A nanobody against a putative transcriptional regulator from Cyanophyceae

The starting design was a nanobody (VHH) that sat against a largely helical surface of its target, a putative transcriptional regulator from Cyanophyceae, using CDR3, CDR2 and part of its framework. All structures and binding changes described here were computed, and none was measured in the lab.

Target sequence: MKKMYCRLAVLMAEKDPQLSQRQLAEDTKLGVTTINRLFRNDFSRVDTHTIETLCLYFRCEIGDLFVLRKVE

Starting nanobody: QVQLVESGGGLVQPGGSLRLSCAASGFTDDPYHTNWYRQVPGQGLEWVTSIDADGIKFYADSVKGRFTVSRDNPKSTVSLQMNSLKPEDTGVYYCMAFDQDDLDDYHWGQGTQVTVSS

In silico complex, binder last:
């Protein structure tokens, strides 16, 4: 079975080793709770604004941010 | 209070293997996320691999299939098995870790040198 997986933690690690969730929230003007839930993959819905904002911030495509992963 | 100590670096011939360890203290039973970075001579830090709090693993394209990250929670240790080493893998390897619910606080080890040369 495949489930959606948000690669936010990987994108942060690749972009800037010093980038924290709080700093990302400040840089993007997204809520810290929104960022944390994406970071730990504890979400069931994501606003299009959130997706667009993160993709622009990381200069990536939606498919770089969200993937389908096989769940064990 | 949280401390990370890398070990296992050394000199190895191309095609050889090394196993790095990142021993953590100060993380109790909290879930934590661990990244490995390397600093190649003359360049900045390059992300190598991650293991998240749930044990999901990610690898940079340059190391995929050759490196394996794993975590031994009872020992608070994350290991990086490096196989089929190449000269371009030479560098100082750092582990970095944080609690995934901690929005600001991340911790770095001191680094361990890996040299791949004939």
């Amino acid at each position: 079975m495949k489930k959606m997986y948000c690669r936010l933690a990987v994108l942060m690690a690749e972009k800037d080793p010093q980038l924290s969730q709080r700093q990302l929230a400040e840089d993007t003007k997204l809520g810290v709770t929104t960022i944390n839930r994406l970071f730990r993959n504890d979400f069931s819905r994501v606003d299009t604004h959130t997706i667009e904002t993160l993709c622009l911030y990381f200069r990536c495509e939606i498919g770089d941010l969200f993937v389908l992963r096989k769940v064990e | 209070q949280v401390q990370l100590v890398e070990s296992g670096g050394g000199l190895v011939q191309p095609g050889g293997s090394l196993r790095l360890s990142c021993a953590a203290s100060g993380f109790t039973d909290d879930p934590y996320h661990t990244n490995w970075y390397r600093q190649v001579p003359g360049q900045g830090l390059e992300w190598v691999t991650s293991i998240d709090a749930d044990g999901i693993k990610f690898y940079a394209d340059s190391v995929k299939g050759r490196f394996t990250v794993s975590r031994d929670n009872p020992k608070s240790t994350v290991s990086l098995q490096m196989n089929s080493l190449k000269p371009e893998d030479t560098g100082v390897y750092y582990c970095m870790a944080f609690d995934q619910d901690d929005l600001d606080d991340y911790h770095w080890g001191q680094g361990t040198q890996v040299t791949v040369s004939s």

Residues are numbered sequentially along each chain, without an antibody numbering scheme. The binder's framework residues Y37, L45, W47 and W108 covered a patch formed by target V10, A13, E14 and P17. In CDR2, D52, I56 and F58 gathered around target Y5. CDR3 stretched from target F39 and R40 to the segment running from target Q18 to R22, and its D101 and D104 formed salt bridges with target R40 and R22, respectively.

1. Predicted affinity for the H33F+L103D variant went down relative to the starting design. Binder H33, in CDR1, had only grazed target A9 and F39, whereas L103, in CDR3, had nestled among target Q21, R22, V32 and N36. The variant could not be placed reliably on the target. Putting a charge where leucine had packed may have been costly, but the two substitutions were not separated here, and neither was kept.

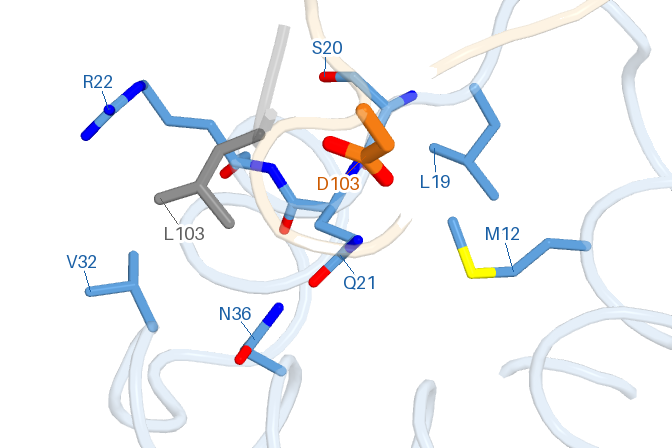
L103D overlaid on the starting pose near target Q21, R22, V32 and N36, with the old side chain gray, the new one orange and target residues blue. Dashes in these pictures mark polar contacts in a single prediction; a bond that most other predictions lack is treated as absent in the text.

2. F98L+Y106E, compared with the starting design, was predicted to reduce affinity sharply. Both substitutions removed aromatic rings from CDR3: F98 had rested on target F39, and Y106 on target Q18. No dependable pose emerged, so lost packing is only a possible explanation, and the starting design remained the current lead.

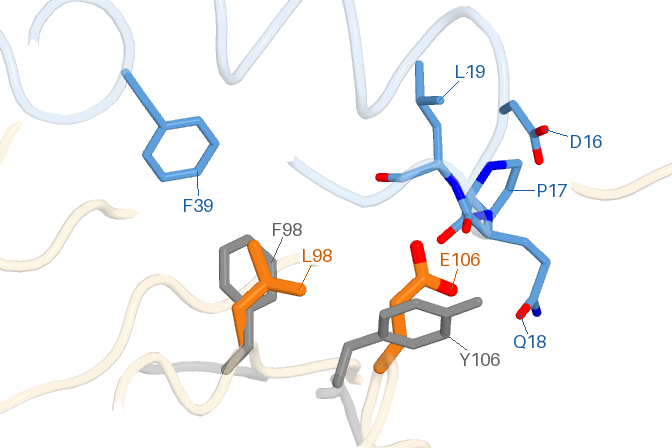
F98L+Y106E overlaid on the starting pose, with target P17, Q18, L19 and F39.

3. Next to the current lead, the M96F variant was predicted to bind worse. Binder M96 had scarcely reached target P17, and the phenylalanine settled against it, while binder H33 gained contact with target F39. However, binder L45 lost its own hold on that proline, and D104 lost a hydrogen bond to target S20. The larger ring seemed to displace existing contacts, and it was dropped.

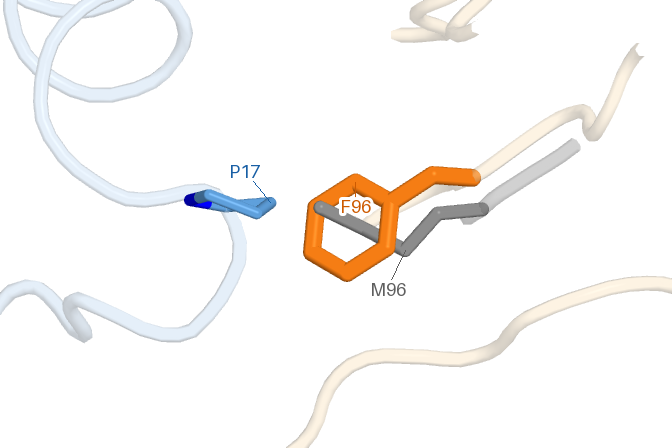
M96F beside target P17.

4. The modelled outcome of N35V was no real change in binding. Binder N35, in CDR1, had brushed target A13, and valine packed against it more fully. A small hydrophobic side chain is a natural partner for alanine, but the added contact apparently mattered little, and N35 stayed.

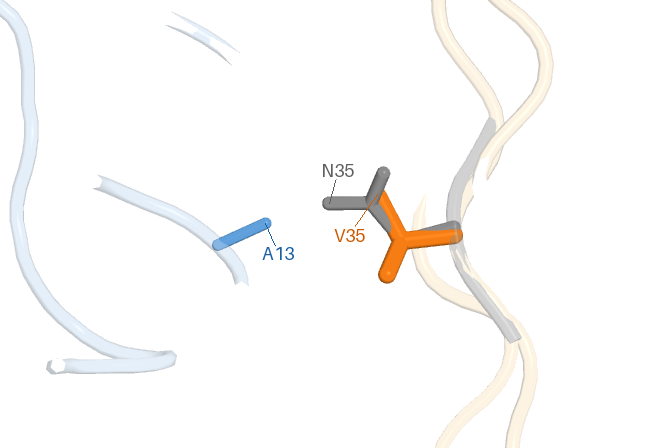
N35V beside target A13.

5. Predicted affinity for the H33F+Q100E variant went up substantially. Where histidine had made glancing contact, binder F33 lay against target A9, V10 and F39, a nonpolar patch suited to a phenyl ring. Binder Q100 had leaned on target F39 and R40, with backbone hydrogen bonds to target Q21 and N36; E100 kept only the R40 contact and added a salt bridge there. Binder Y32 also came onto target F39 and R40, while D101 lost its salt bridge and D104 its hydrogen bond to target S20. Better packing and the relocated charge pair may both have contributed. This variant became the current lead.

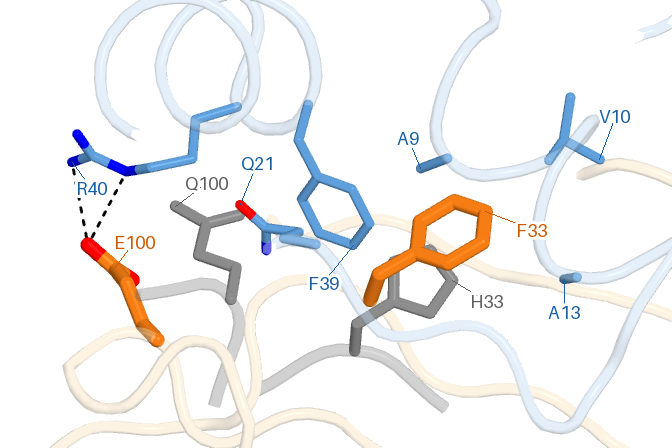
H33F+Q100E with target A9, V10, F39 and R40.

6. S50G, compared with the current lead, was predicted to reduce affinity greatly. Binder S50, in CDR2, had lightly touched target V10 and A13, and glycine made no lasting contact. So small a contact does not explain so large a loss. Glycine's flexibility may have loosened the surrounding structure, and serine was retained.

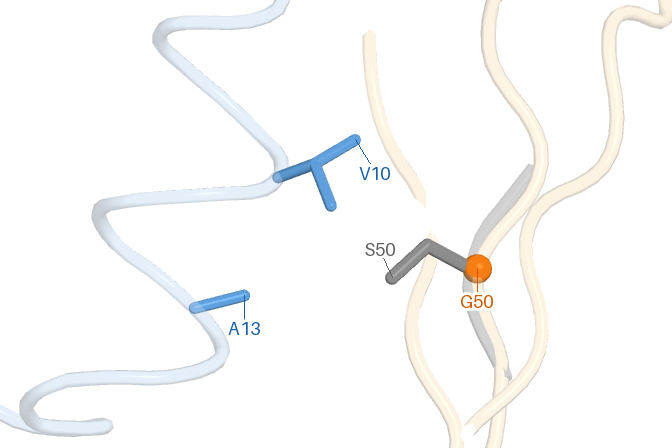
S50G near target V10 and A13.

7. Next to the current lead, the F33V+D104K variant was predicted to bind far worse. It yielded no trustworthy pose and was set aside. Valine was probably too short to span target A9, V10 and F39 as binder F33 had, and lysine put a positive charge where D104 had paired with target R22. Either change, or both, could have been responsible.

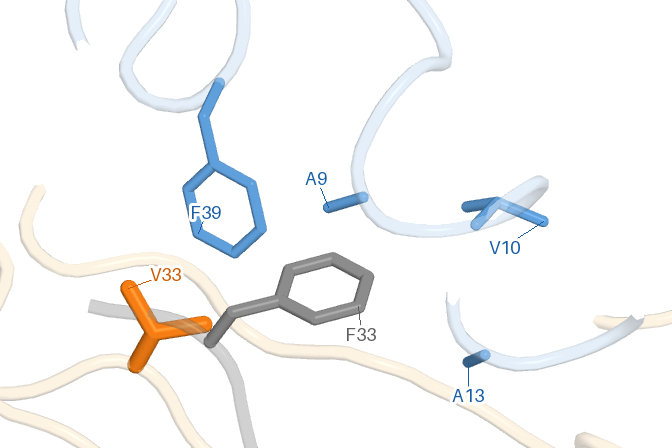
F33V with target A9, V10, A13 and F39.

8. The computed outcome of Y106Q was essentially unchanged binding. In the current lead, binder Y106 lay against target Q18 and hydrogen-bonded to its side chain and backbone. Glutamine still packed there but bonded to the backbone of target P17 and L19 instead. This looked like an even trade of polar contacts, and it was not carried forward.

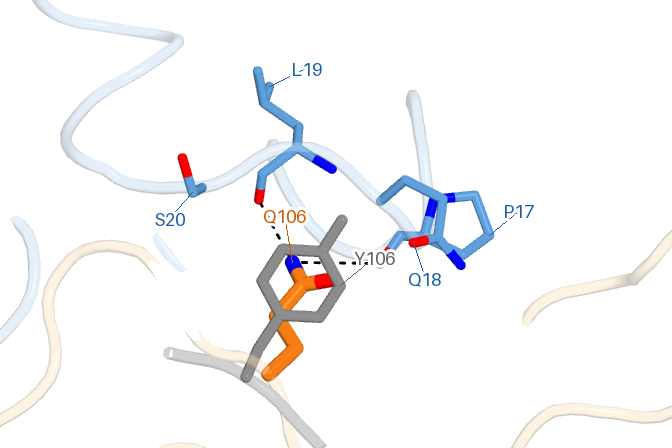
Y106Q beside target P17, Q18, L19 and S20.

9. Predicted affinity for the D104Y variant stayed about the same. Tyrosine gave up the salt bridge to target R22 but still lay against the arginine. Binder F98 gained contact with target S20, and L103 lost its backbone hydrogen bond with target Q21. The charge pair therefore appeared replaceable, at least when packing remained, and the current lead stood.

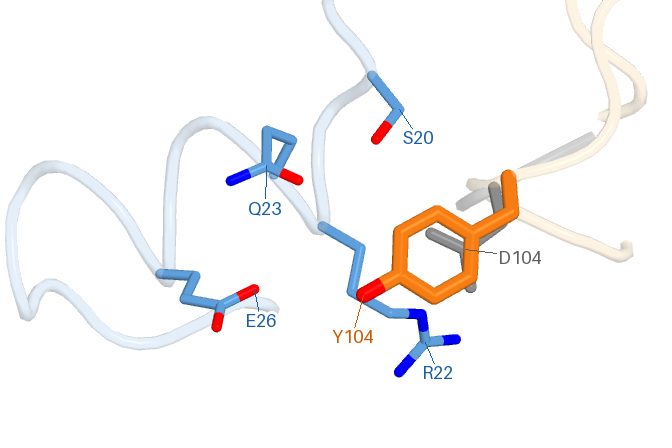
D104Y with target S20, R22, Q23 and E26.

10. L103D, compared with the current lead, was predicted to reduce affinity. Binder L103 had packed against target Q21, R22 and N36 and shared a backbone hydrogen bond with Q21, whereas aspartate held no stable contact. Neighbouring binder D104 picked up contacts with target Q21 and the R22 backbone, evidently too little to compensate. Leucine was kept; it probably suited these polar residues because their side chains also offer hydrocarbon surface.

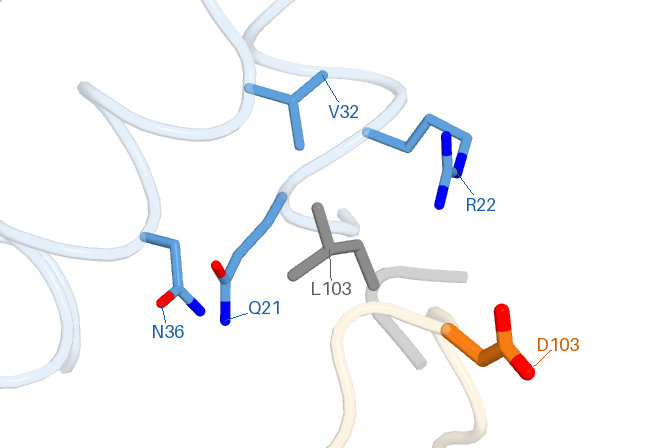
L103D among target Q21, R22, V32 and N36.

11. Next to the current lead, the N35L+F58L variant was expected to bind much more weakly. Binder F58 had bridged target Y5 and V10, and N35 had been just within reach of target A13. Without a reliable pose, the cause stayed uncertain. Removing the ring may have cost packing, or leucine may have crowded position 35, where the smaller valine had been tolerated. Neither was adopted.

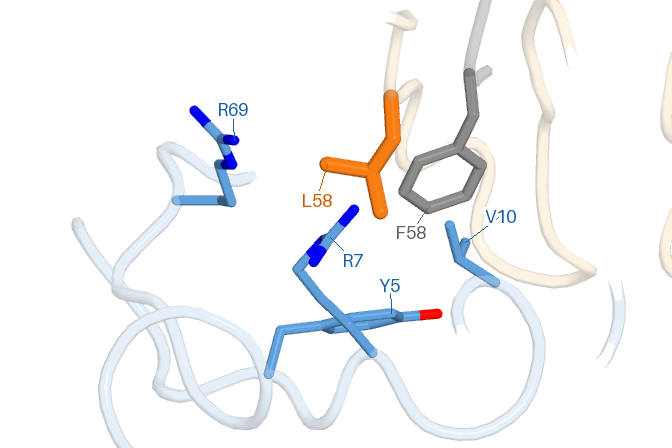
F58L with target Y5, R7, V10 and R69.

12. The predicted outcome of D52E+Y106G was no appreciable change in binding. Binder E52 preserved aspartate's hydrogen bond to target Y5 and added packing with its longer side chain, while G106 lost the tyrosine's contacts with target Q18. Either those contacts were worth little or the two substitutions offset each other. The current lead was unchanged.

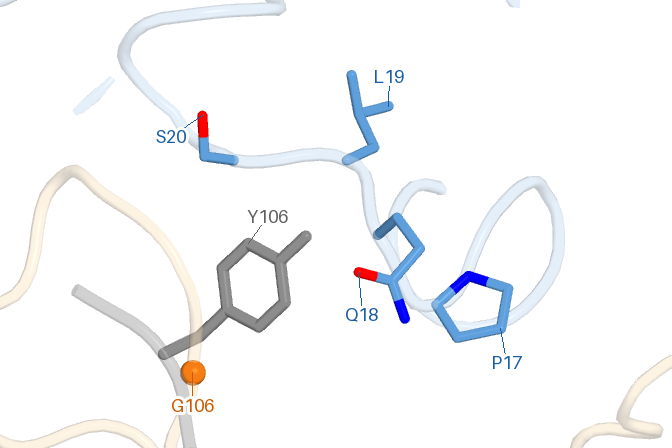
Y106G beside target P17, Q18, L19 and S20.

13. Predicted affinity for the D52W variant fell steeply. The hydrogen bond from binder D52 to target Y5 disappeared, and tryptophan lay instead on target A9, F39 and R40. Binder F58 gained contact with target V67, but F33 lost target V10 and I56 lost target R69. The bulky ring probably intruded on the patch used by F33 and shifted CDR2, so aspartate stayed.

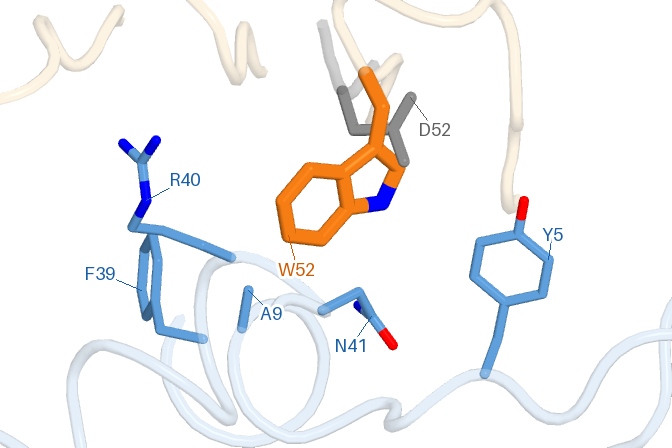
D52W with target Y5, A9, F39 and R40.

14. I56D+F98G, compared with the current lead, was predicted to weaken binding. Binder I56 had packed against target Y5 and R69; aspartate only skimmed them and formed no salt bridge with the arginine. Glycine at 98 gave up the contact with target F39. Binder F33 also lost target V10, although E100 gained a backbone hydrogen bond to target N36. Lost hydrophobic packing at either site could account for the decline, and the pair was discarded.

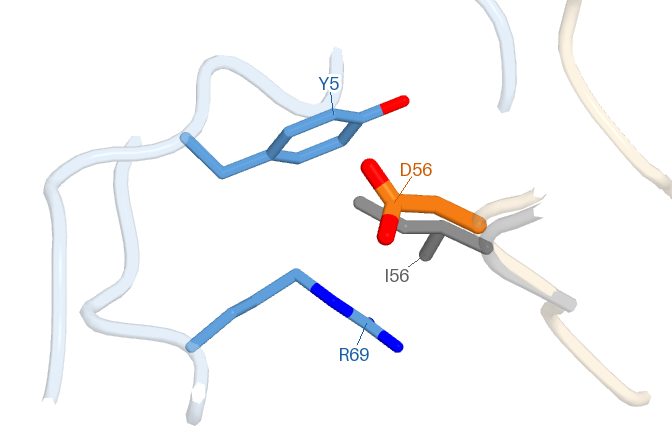
I56D near target Y5 and R69.

15. Next to the current lead, the Y106L variant was predicted to bind better. Leucine surrendered the tyrosine's hydrogen bonds to target Q18 but packed along target Q18, L19 and S20, and binder F98 gained contact with target M12. Since glutamine's hydrogen bonds had brought no advantage, a close nonpolar fit seemed to matter more at this loop. This variant became the current lead.

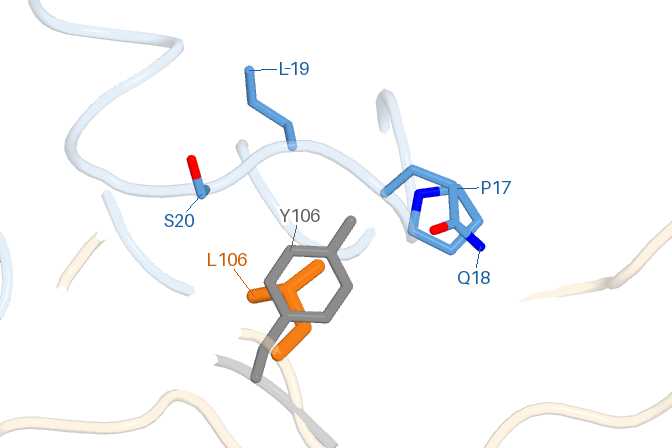
Y106L beside target P17, Q18, L19 and S20.

16. The modelled outcome of D54L+F58L was a large loss of binding. Binder D54 had made no consistent contact, and L54 reached target Y5, but L58 lost that tyrosine and kept only target V10. Further away, binder Y32, F33 and W47 lost packing on target R40, F39 and V10, respectively. The variant was not kept. Both variants containing F58L fared badly, suggesting that the ring mattered, although that substitution was never tried alone.

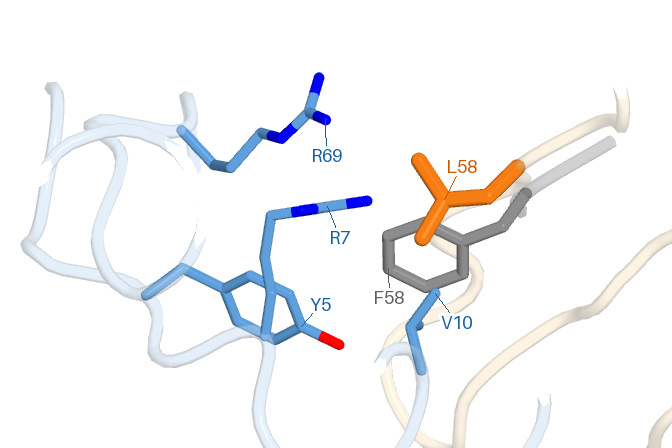
F58L near target Y5, R7, V10 and R69.

The best design overall was variant 15, carrying H33F+Q100E+Y106L. It was predicted to bind far better than the starting design, and its interface was modelled with confidence.

Final nanobody: QVQLVESGGGLVQPGGSLRLSCAASGFTDDPYFTNWYRQVPGQGLEWVTSIDADGIKFYADSVKGRFTVSRDNPKSTVSLQMNSLKPEDTGVYYCMAFDEDDLDDLHWGQGTQVTVSS

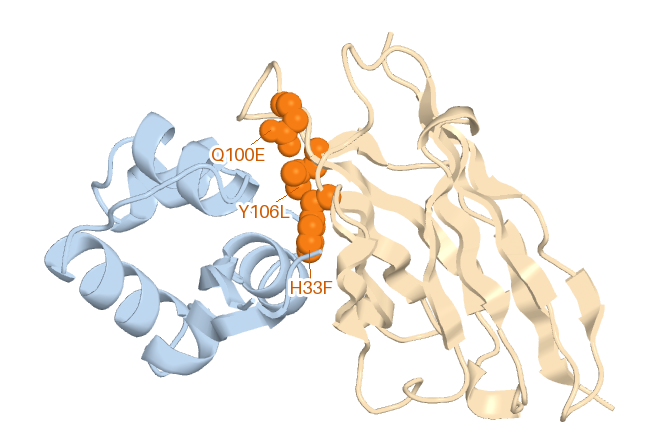
The final complex, with the target pale blue, the binder pale orange and the side chains changed by H33F+Q100E+Y106L as orange spheres.

Overall, the predictions favored well-fitted hydrophobic side chains supported by a few polar contacts. They preferred phenylalanine at binder position 33, over target A9, V10 and F39, together with glutamate at 100, facing target R40, though the gain was seen only for the pair. They also favored leucine at 103 and 106, along target Q18 to R22. Aromatic rings at binder 58 and 98 and isoleucine at 56 looked worth preserving, on the evidence of paired substitutions, as did an acidic side chain at 52 to hydrogen-bond with target Y5. Binder Y32 and the framework aromatics Y37, W47 and W108 completed the interface but were never varied, while position 104 accepted tyrosine in place of its charge. The predictions argued against large rings at binder 52 or 96, glycine at 50 and aspartate at 103, and gave reason to distrust a new contact that displaces the packing around it.